A tryptophan set in a loop, with its broad indole ring, is the landmark of this site. It belongs to a laminin EGF-like domain of the laminin alpha subunit lam-3 from Caenorhabditis elegans.

The target sequence: CQCFNHAHSCVYDDELDRNKWSITPEGVYEGGGRCLECAHNTEGFNCERCKDGYYRPSGLSHYREDACRT

The starting design, a 78-residue minibinder: SNHMSPKEMKRAIKNYKEQLKQLKAIEGRIKKRELALNMESNLEYMLENYGEKGMSPEDAKDFSSLYDQVIAILKELN

Predicted structure:
């Protein structure tokens, strides 16, 4: 599962897999893992973005636990 | 920071161009927005971590067009 270390589990999502929605940031198609319980103020099916009301300062890694700030 | 070869970069851009076609074909606004936000995040990741310097002039132009179109779609869905 690709969750940028913001989730420890994911579930198979047939729609993500069949439609090839899950592409790694390196542009490679992955399976249909949808991340569960995104932590660190993140959201999205890969925990890829900050929740509403938070932002990621330029230069901070998507993988940092403290990247999403108010 | 990771490195992408020119061949890997070209394939990545090709795959995102195909995903943009899928995005445009989505009729449901909720799903369309969900994918567009994911694409925006991944394209931002590519720019920040691999940069345009690893891209041919053609690939850099395609990348900019991809990003601009995703942003335009998000504006329409907002």
């Amino acid at each position: 599962c690709q969750c940028f270390n913001h989730a420890h589990s994911c579930v198979y999502d047939d729609e993500l897999d069949r439609n090839k929605w899950s592409i790694t940031p390196e542009g490679v198609y992955e399976g249909g893992g949808r991340c569960l319980e995104c932590a660190h103020n993140t959201e999205g099916f890969n925990c890829e973005r900050c929740k509403d009301g938070y932002y990621r300062p330029s230069g901070l890694s998507h993988y940092r636990e403290d990247a999403c700030r108010t | 920071s990771n490195h992408m070869s020119p061949k890997e970069m070209k394939r990545a851009i090709k795959n995102y161009k195909e995903q943009l076609k899928q995005l445009k074909a989505i009729e449901g606004r909720i799903k369309k927005r969900e994918l567009a936000l994911n694409m925006e995040s991944n394209l931002e990741y590519m720019l920040e971590n691999y940069g345009e310097k690893g891209m041919s002039p053609e690939d850099a132009k395609d990348f900019s067009s991809l990003y601009d179109q995703v942003i335009a779609i998000l504006k329409e869905l907002n």

The binder meets that tryptophan, Trp21, and the surrounding target loops mainly with its first two helices. All structures and binding effects here are computed, and none is measured.

In the first candidate, S41A, predicted recognition of the target is slightly better. The binder's Ser41, in helix 2, hydrogen bonds to the backbone of target Glu48. Alanine keeps only the packing against that residue, and its preference for helices may repay the lost bond. The mutation is carried forward.

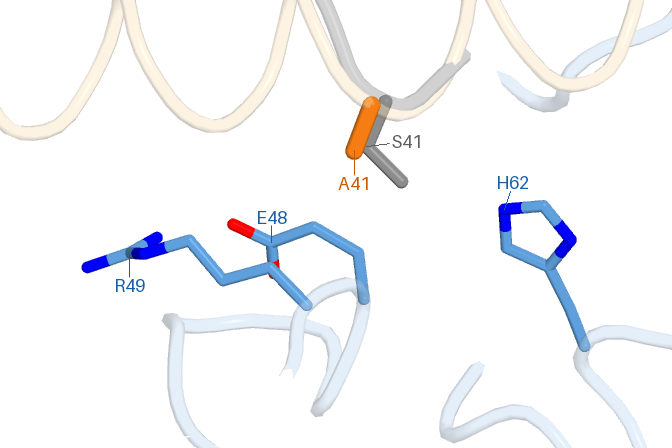
S41A, with the old side chain in gray, the new one in orange, and target Glu48, Arg49 and His62 in blue. Throughout, dashed lines are the polar contacts of just the one model drawn; only those that persist from model to model count as bonds in the text.

Set against the best design so far, M4K/L37D is indistinguishable in modelled binding. Lysine replaces a loop methionine against target Glu26, while Asp37 in helix 2 adds a salt bridge to target Arg49. The bridge from binder Glu34 to target Arg34 disappears, perhaps cancelling that gain. Neither mutation is kept.

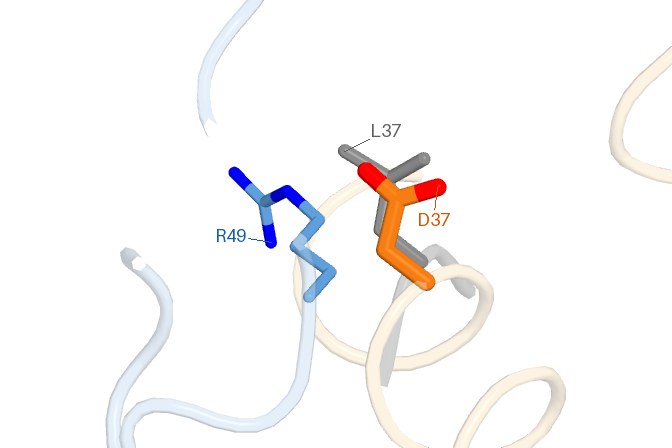
L37D beside target Arg49.

For Y16W, in helix 1, the computed interface is likely as good as before. Tryptophan still rests on target Ile23 but lacks tyrosine's hydrogen bond to the backbone of target Thr24, which suggests that bond is dispensable. Tyrosine stays.

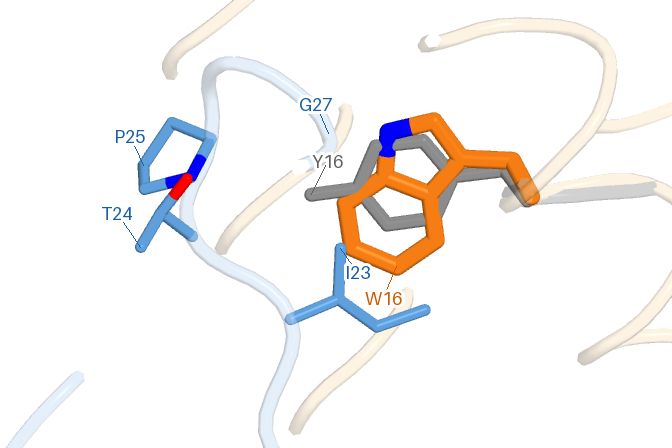
Y16W with target Ile23, Thr24, Pro25 and Gly27.

Were the binder to take on N42H/M46N, the expected result would be improved binding. In helix 2, His42 trades a hydrogen bond to the backbone of target Ile23 for packing against target Phe4, Pro25 and Asn46. Binder Met46 only grazes Pro25, whereas asparagine bonds to its backbone. Binder Glu44 also engages target Arg56 and His62. Both mutations are kept, though this comparison cannot divide the credit.

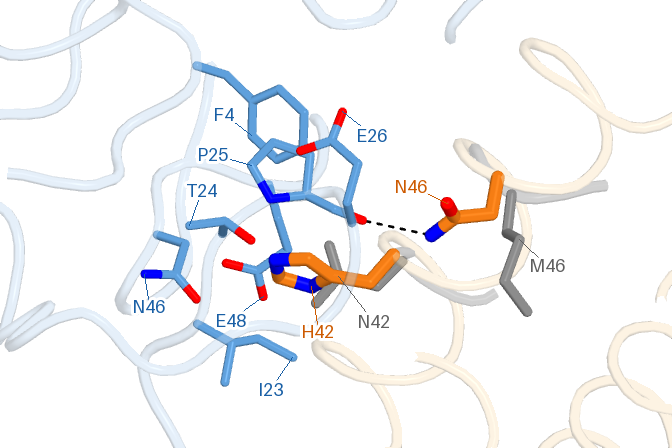
N42H/M46N with target Phe4, Ile23, Pro25 and Asn46.

With Q19W/N46Y, predicted affinity is maintained. Both side chains give up hydrogen bonds to the target backbone, at Trp21 and Pro25. In exchange, Trp19 in helix 1 lies against target Ile23 and bonds through its own backbone to target Tyr29, while Tyr46 leans on target Glu26. The new contacts may offset the losses. Neither mutation is adopted.

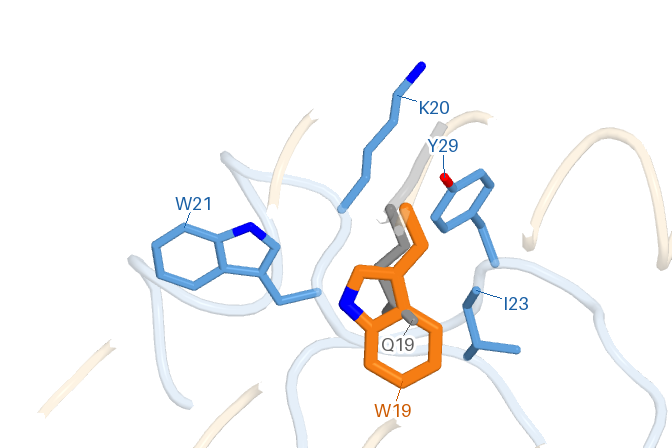
Q19W with target Lys20, Trp21, Ile23 and Tyr29.

Modelling places Y16M/N38S/E48D below the best design so far. In helix 2, Ser38 loses asparagine's hydrogen bonds to target Asn46 and Glu48, while Asp48 preserves the salt bridge to target Arg56. Binder Met16 still touches target Gly27 but lets go of Ile23 and Pro25. The losses at either 16 or 38 could be responsible, and the candidate is dropped.

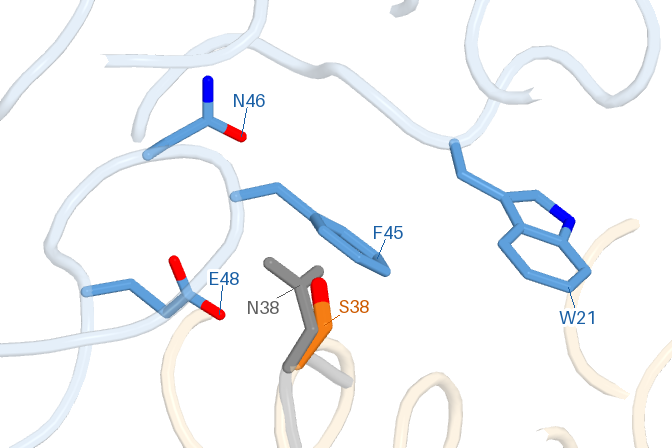
N38S with target Trp21, Phe45, Asn46 and Glu48.

In the Y16K/A41S candidate, predicted recognition is poorer. Binder Ser41 regains its bond to target Glu48 and adds one from its backbone to target His62. Lys16, however, only brushes target Thr24, where tyrosine covered Ile23 and Gly27. A flexible, charged side chain probably suits that nonpolar patch badly. Neither mutation is retained.

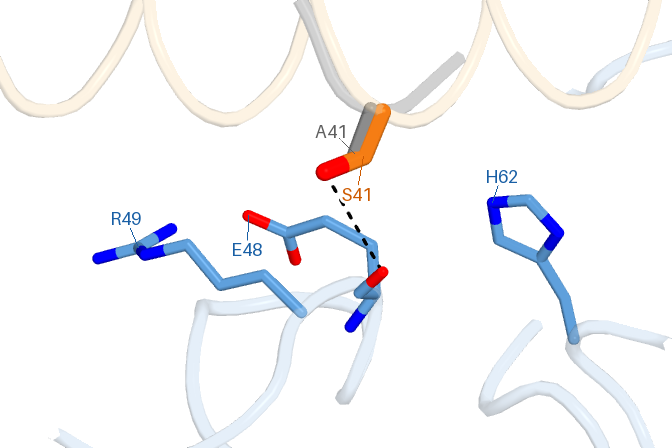
A41S with target Glu48, Arg49 and His62.

When H42N is set against the best design so far, its computed binding is about the same. Asparagine gives up histidine's packing and recovers the bond to the backbone of target Ile23. Since this reversal costs little, binder Asn46 probably supplied much of the earlier paired gain. His42 remains.

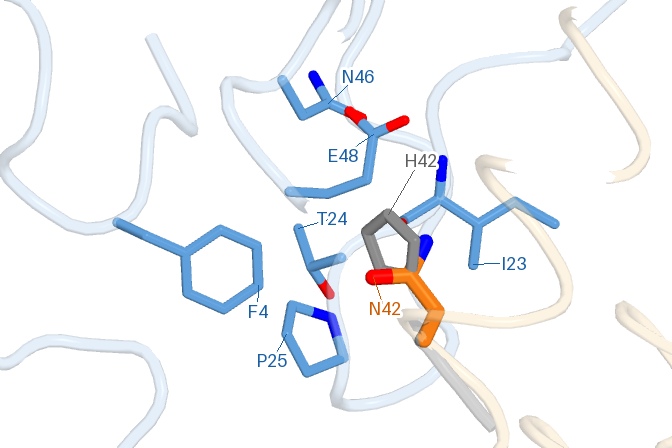
H42N with target Phe4, Ile23, Pro25 and Asn46.

For E8K/I30S/A41S, the predicted interface is better than that of the best design so far. Binder Ser41 again bonds to target Glu48 and His62. Positions 8, in helix 1, and 30, in helix 2, make no lasting target contact before or after. Serine was slightly behind alanine earlier, so the contacts do not fully explain this gain. All three mutations go forward.

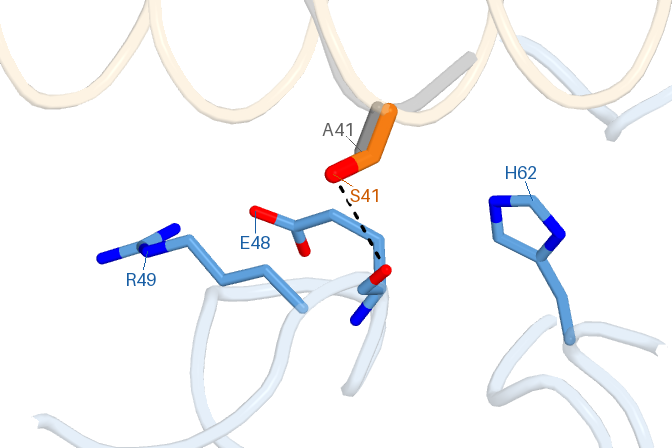
A41S beside target Glu48, Arg49 and His62.

Were the binder to take on S41K, the modelled result would probably be a loss of binding. Lysine lies along target Glu48 and Arg49 without forming a salt bridge, and both of serine's hydrogen bonds vanish. A positive charge may also be unwelcome beside the arginine. Serine stays.

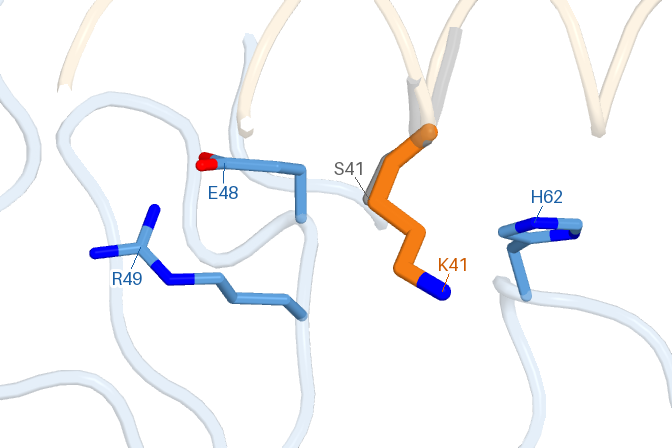
S41K with target Glu48, Arg49 and His62.

With Y45T, predicted affinity falls sharply. Tyr45, in helix 2, nestles among target Phe4, Pro25, His62 and Tyr63, a cluster of rings well suited to an aromatic partner. Threonine reaches only His62, and its new hydrogen bond there apparently cannot replace so much packing. The mutation is discarded.

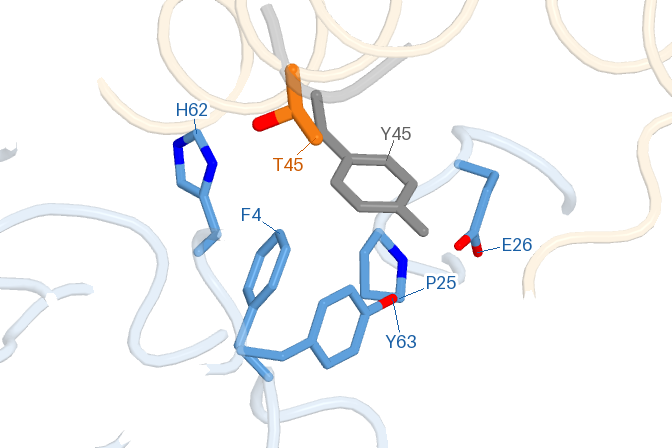
Y45T with target Phe4, Pro25, His62 and Tyr63.

Computation places A12H/L35I far below the best design so far. In helix 1, small Ala12 fits against target Gly27, whereas histidine engages Glu26 instead. In helix 2, Ile35 keeps target Trp21 and adds Phe45. Meanwhile, binder Asn15 and Gln19 lose their bonds to the target backbone, although Tyr16 gains some. Bulky histidine may displace helix 1, or beta-branched isoleucine may strain helix 2. Both are left behind.

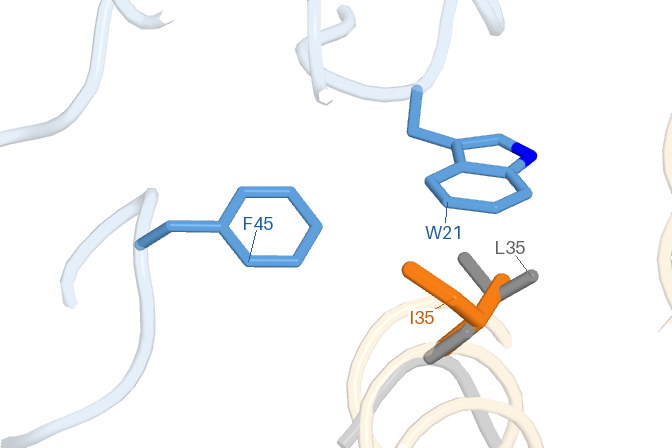
L35I with target Trp21 and Phe45.

In the Y45I candidate, predicted recognition is much poorer. Isoleucine touches target Phe4 and His62 but misses Pro25 and Tyr63. Together with the threonine result, this suggests that the pocket needs the reach and flat face of a ring, beyond hydrophobicity alone. Binder Tyr45 is retained.

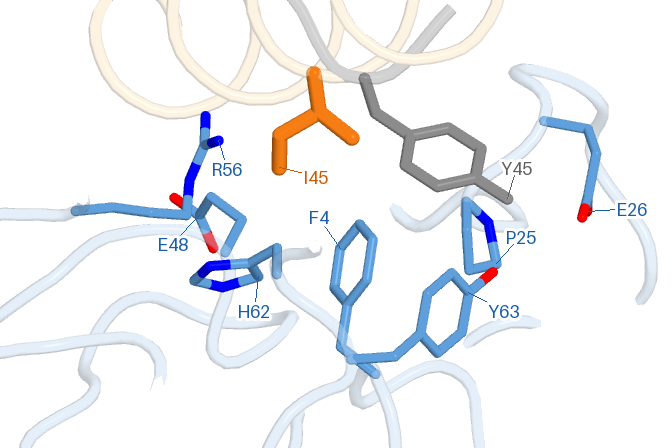
Y45I with target Phe4, Pro25, His62 and Tyr63.

Set against the best design so far, Y16F is superior in modelled binding. Phenylalanine keeps the packing against target Ile23 and Gly27 while shedding a hydroxyl that has no target partner in the preceding model. That may lower the cost of burying the ring. Nearby, binder Gln19 and Gln22 gain hydrogen bonds to target Lys20 and Trp21, respectively. Phe16 is carried forward.

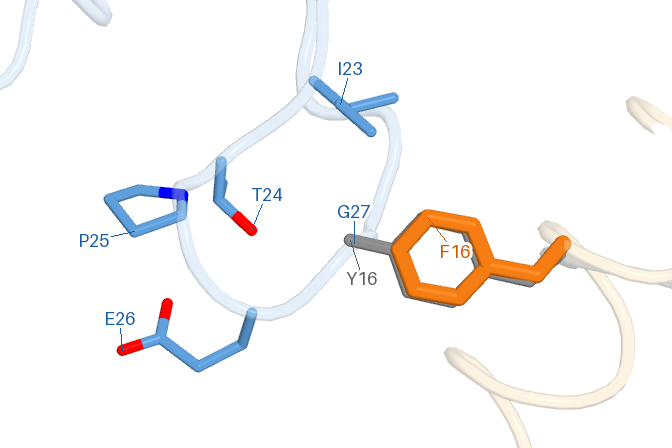
Y16F with the target loop from Ile23 to Gly27.

For N46M, the computed interface is worse than that of the best design so far. Methionine still contacts target Glu26, but it cannot reproduce asparagine's hydrogen bonds to the backbone of Pro25 and Glu26. This supports a role for those bonds, although tyrosine was tolerated here in company with Q19W. The binder keeps Asn46.

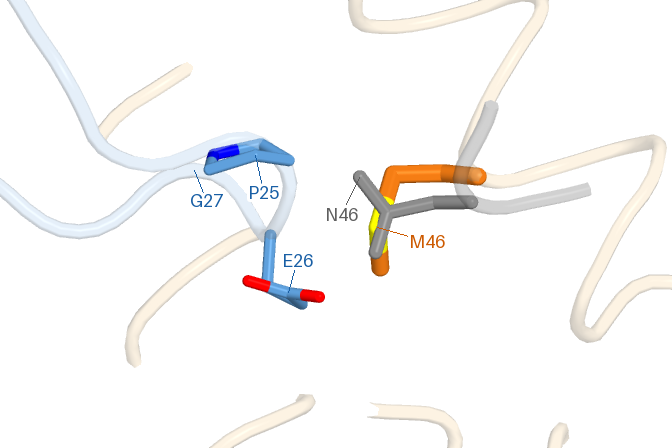
N46M with target Pro25, Glu26 and Gly27.

Were the binder to take on F16K, the expected result would be weaker binding. Lysine abandons target Ile23 and Gly27 and finds no stable partner. This single mutation reinforces the inference that lysine was the liability in Y16K/A41S. Phenylalanine stays.

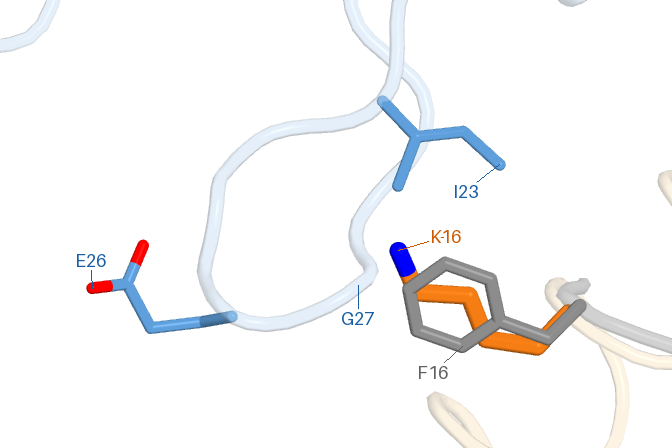
F16K with target Ile23, Glu26 and Gly27.

The best design overall carries E8K/Y16F/I30S/N42H/M46N, with position 41 back at serine, and is predicted to bind far better than the start.

Its sequence: SNHMSPKKMKRAIKNFKEQLKQLKAIEGRSKKRELALNMESHLEYNLENYGEKGMSPEDAKDFSSLYDQVIAILKELN

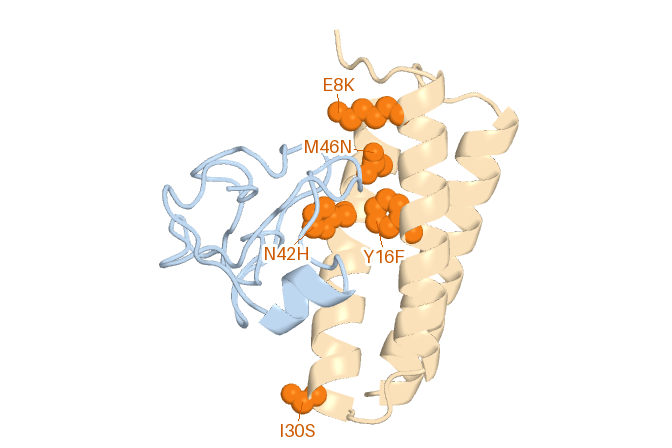
The final complex, with the target in pale blue, the binder in pale orange, and the side chains that differ from the start as orange spheres.

For this target, the predictions favor two aromatic anchors on the binder: tyrosine at 45, among target Phe4, Pro25, His62 and Tyr63, and phenylalanine at 16, over target Ile23 and Gly27. They also favor asparagine at binder position 46, where it can bond to the target's loop backbone. Position 41 appears to suit a small side chain, serine or alanine, while 42 accepts histidine or asparagine.

Around these, the model retains binder Ile26, Lys31 and Leu35 against target Trp21, binder Asn38 bonded to target Asn46 and Glu48, and acidic residues at binder 44 and 48 facing target Arg56, though none is tested alone. The predictions argue against smaller, beta-branched residues at 45, lysine at 16 and probably at 41, methionine at 46, and the combination of histidine at 12 with isoleucine at 35.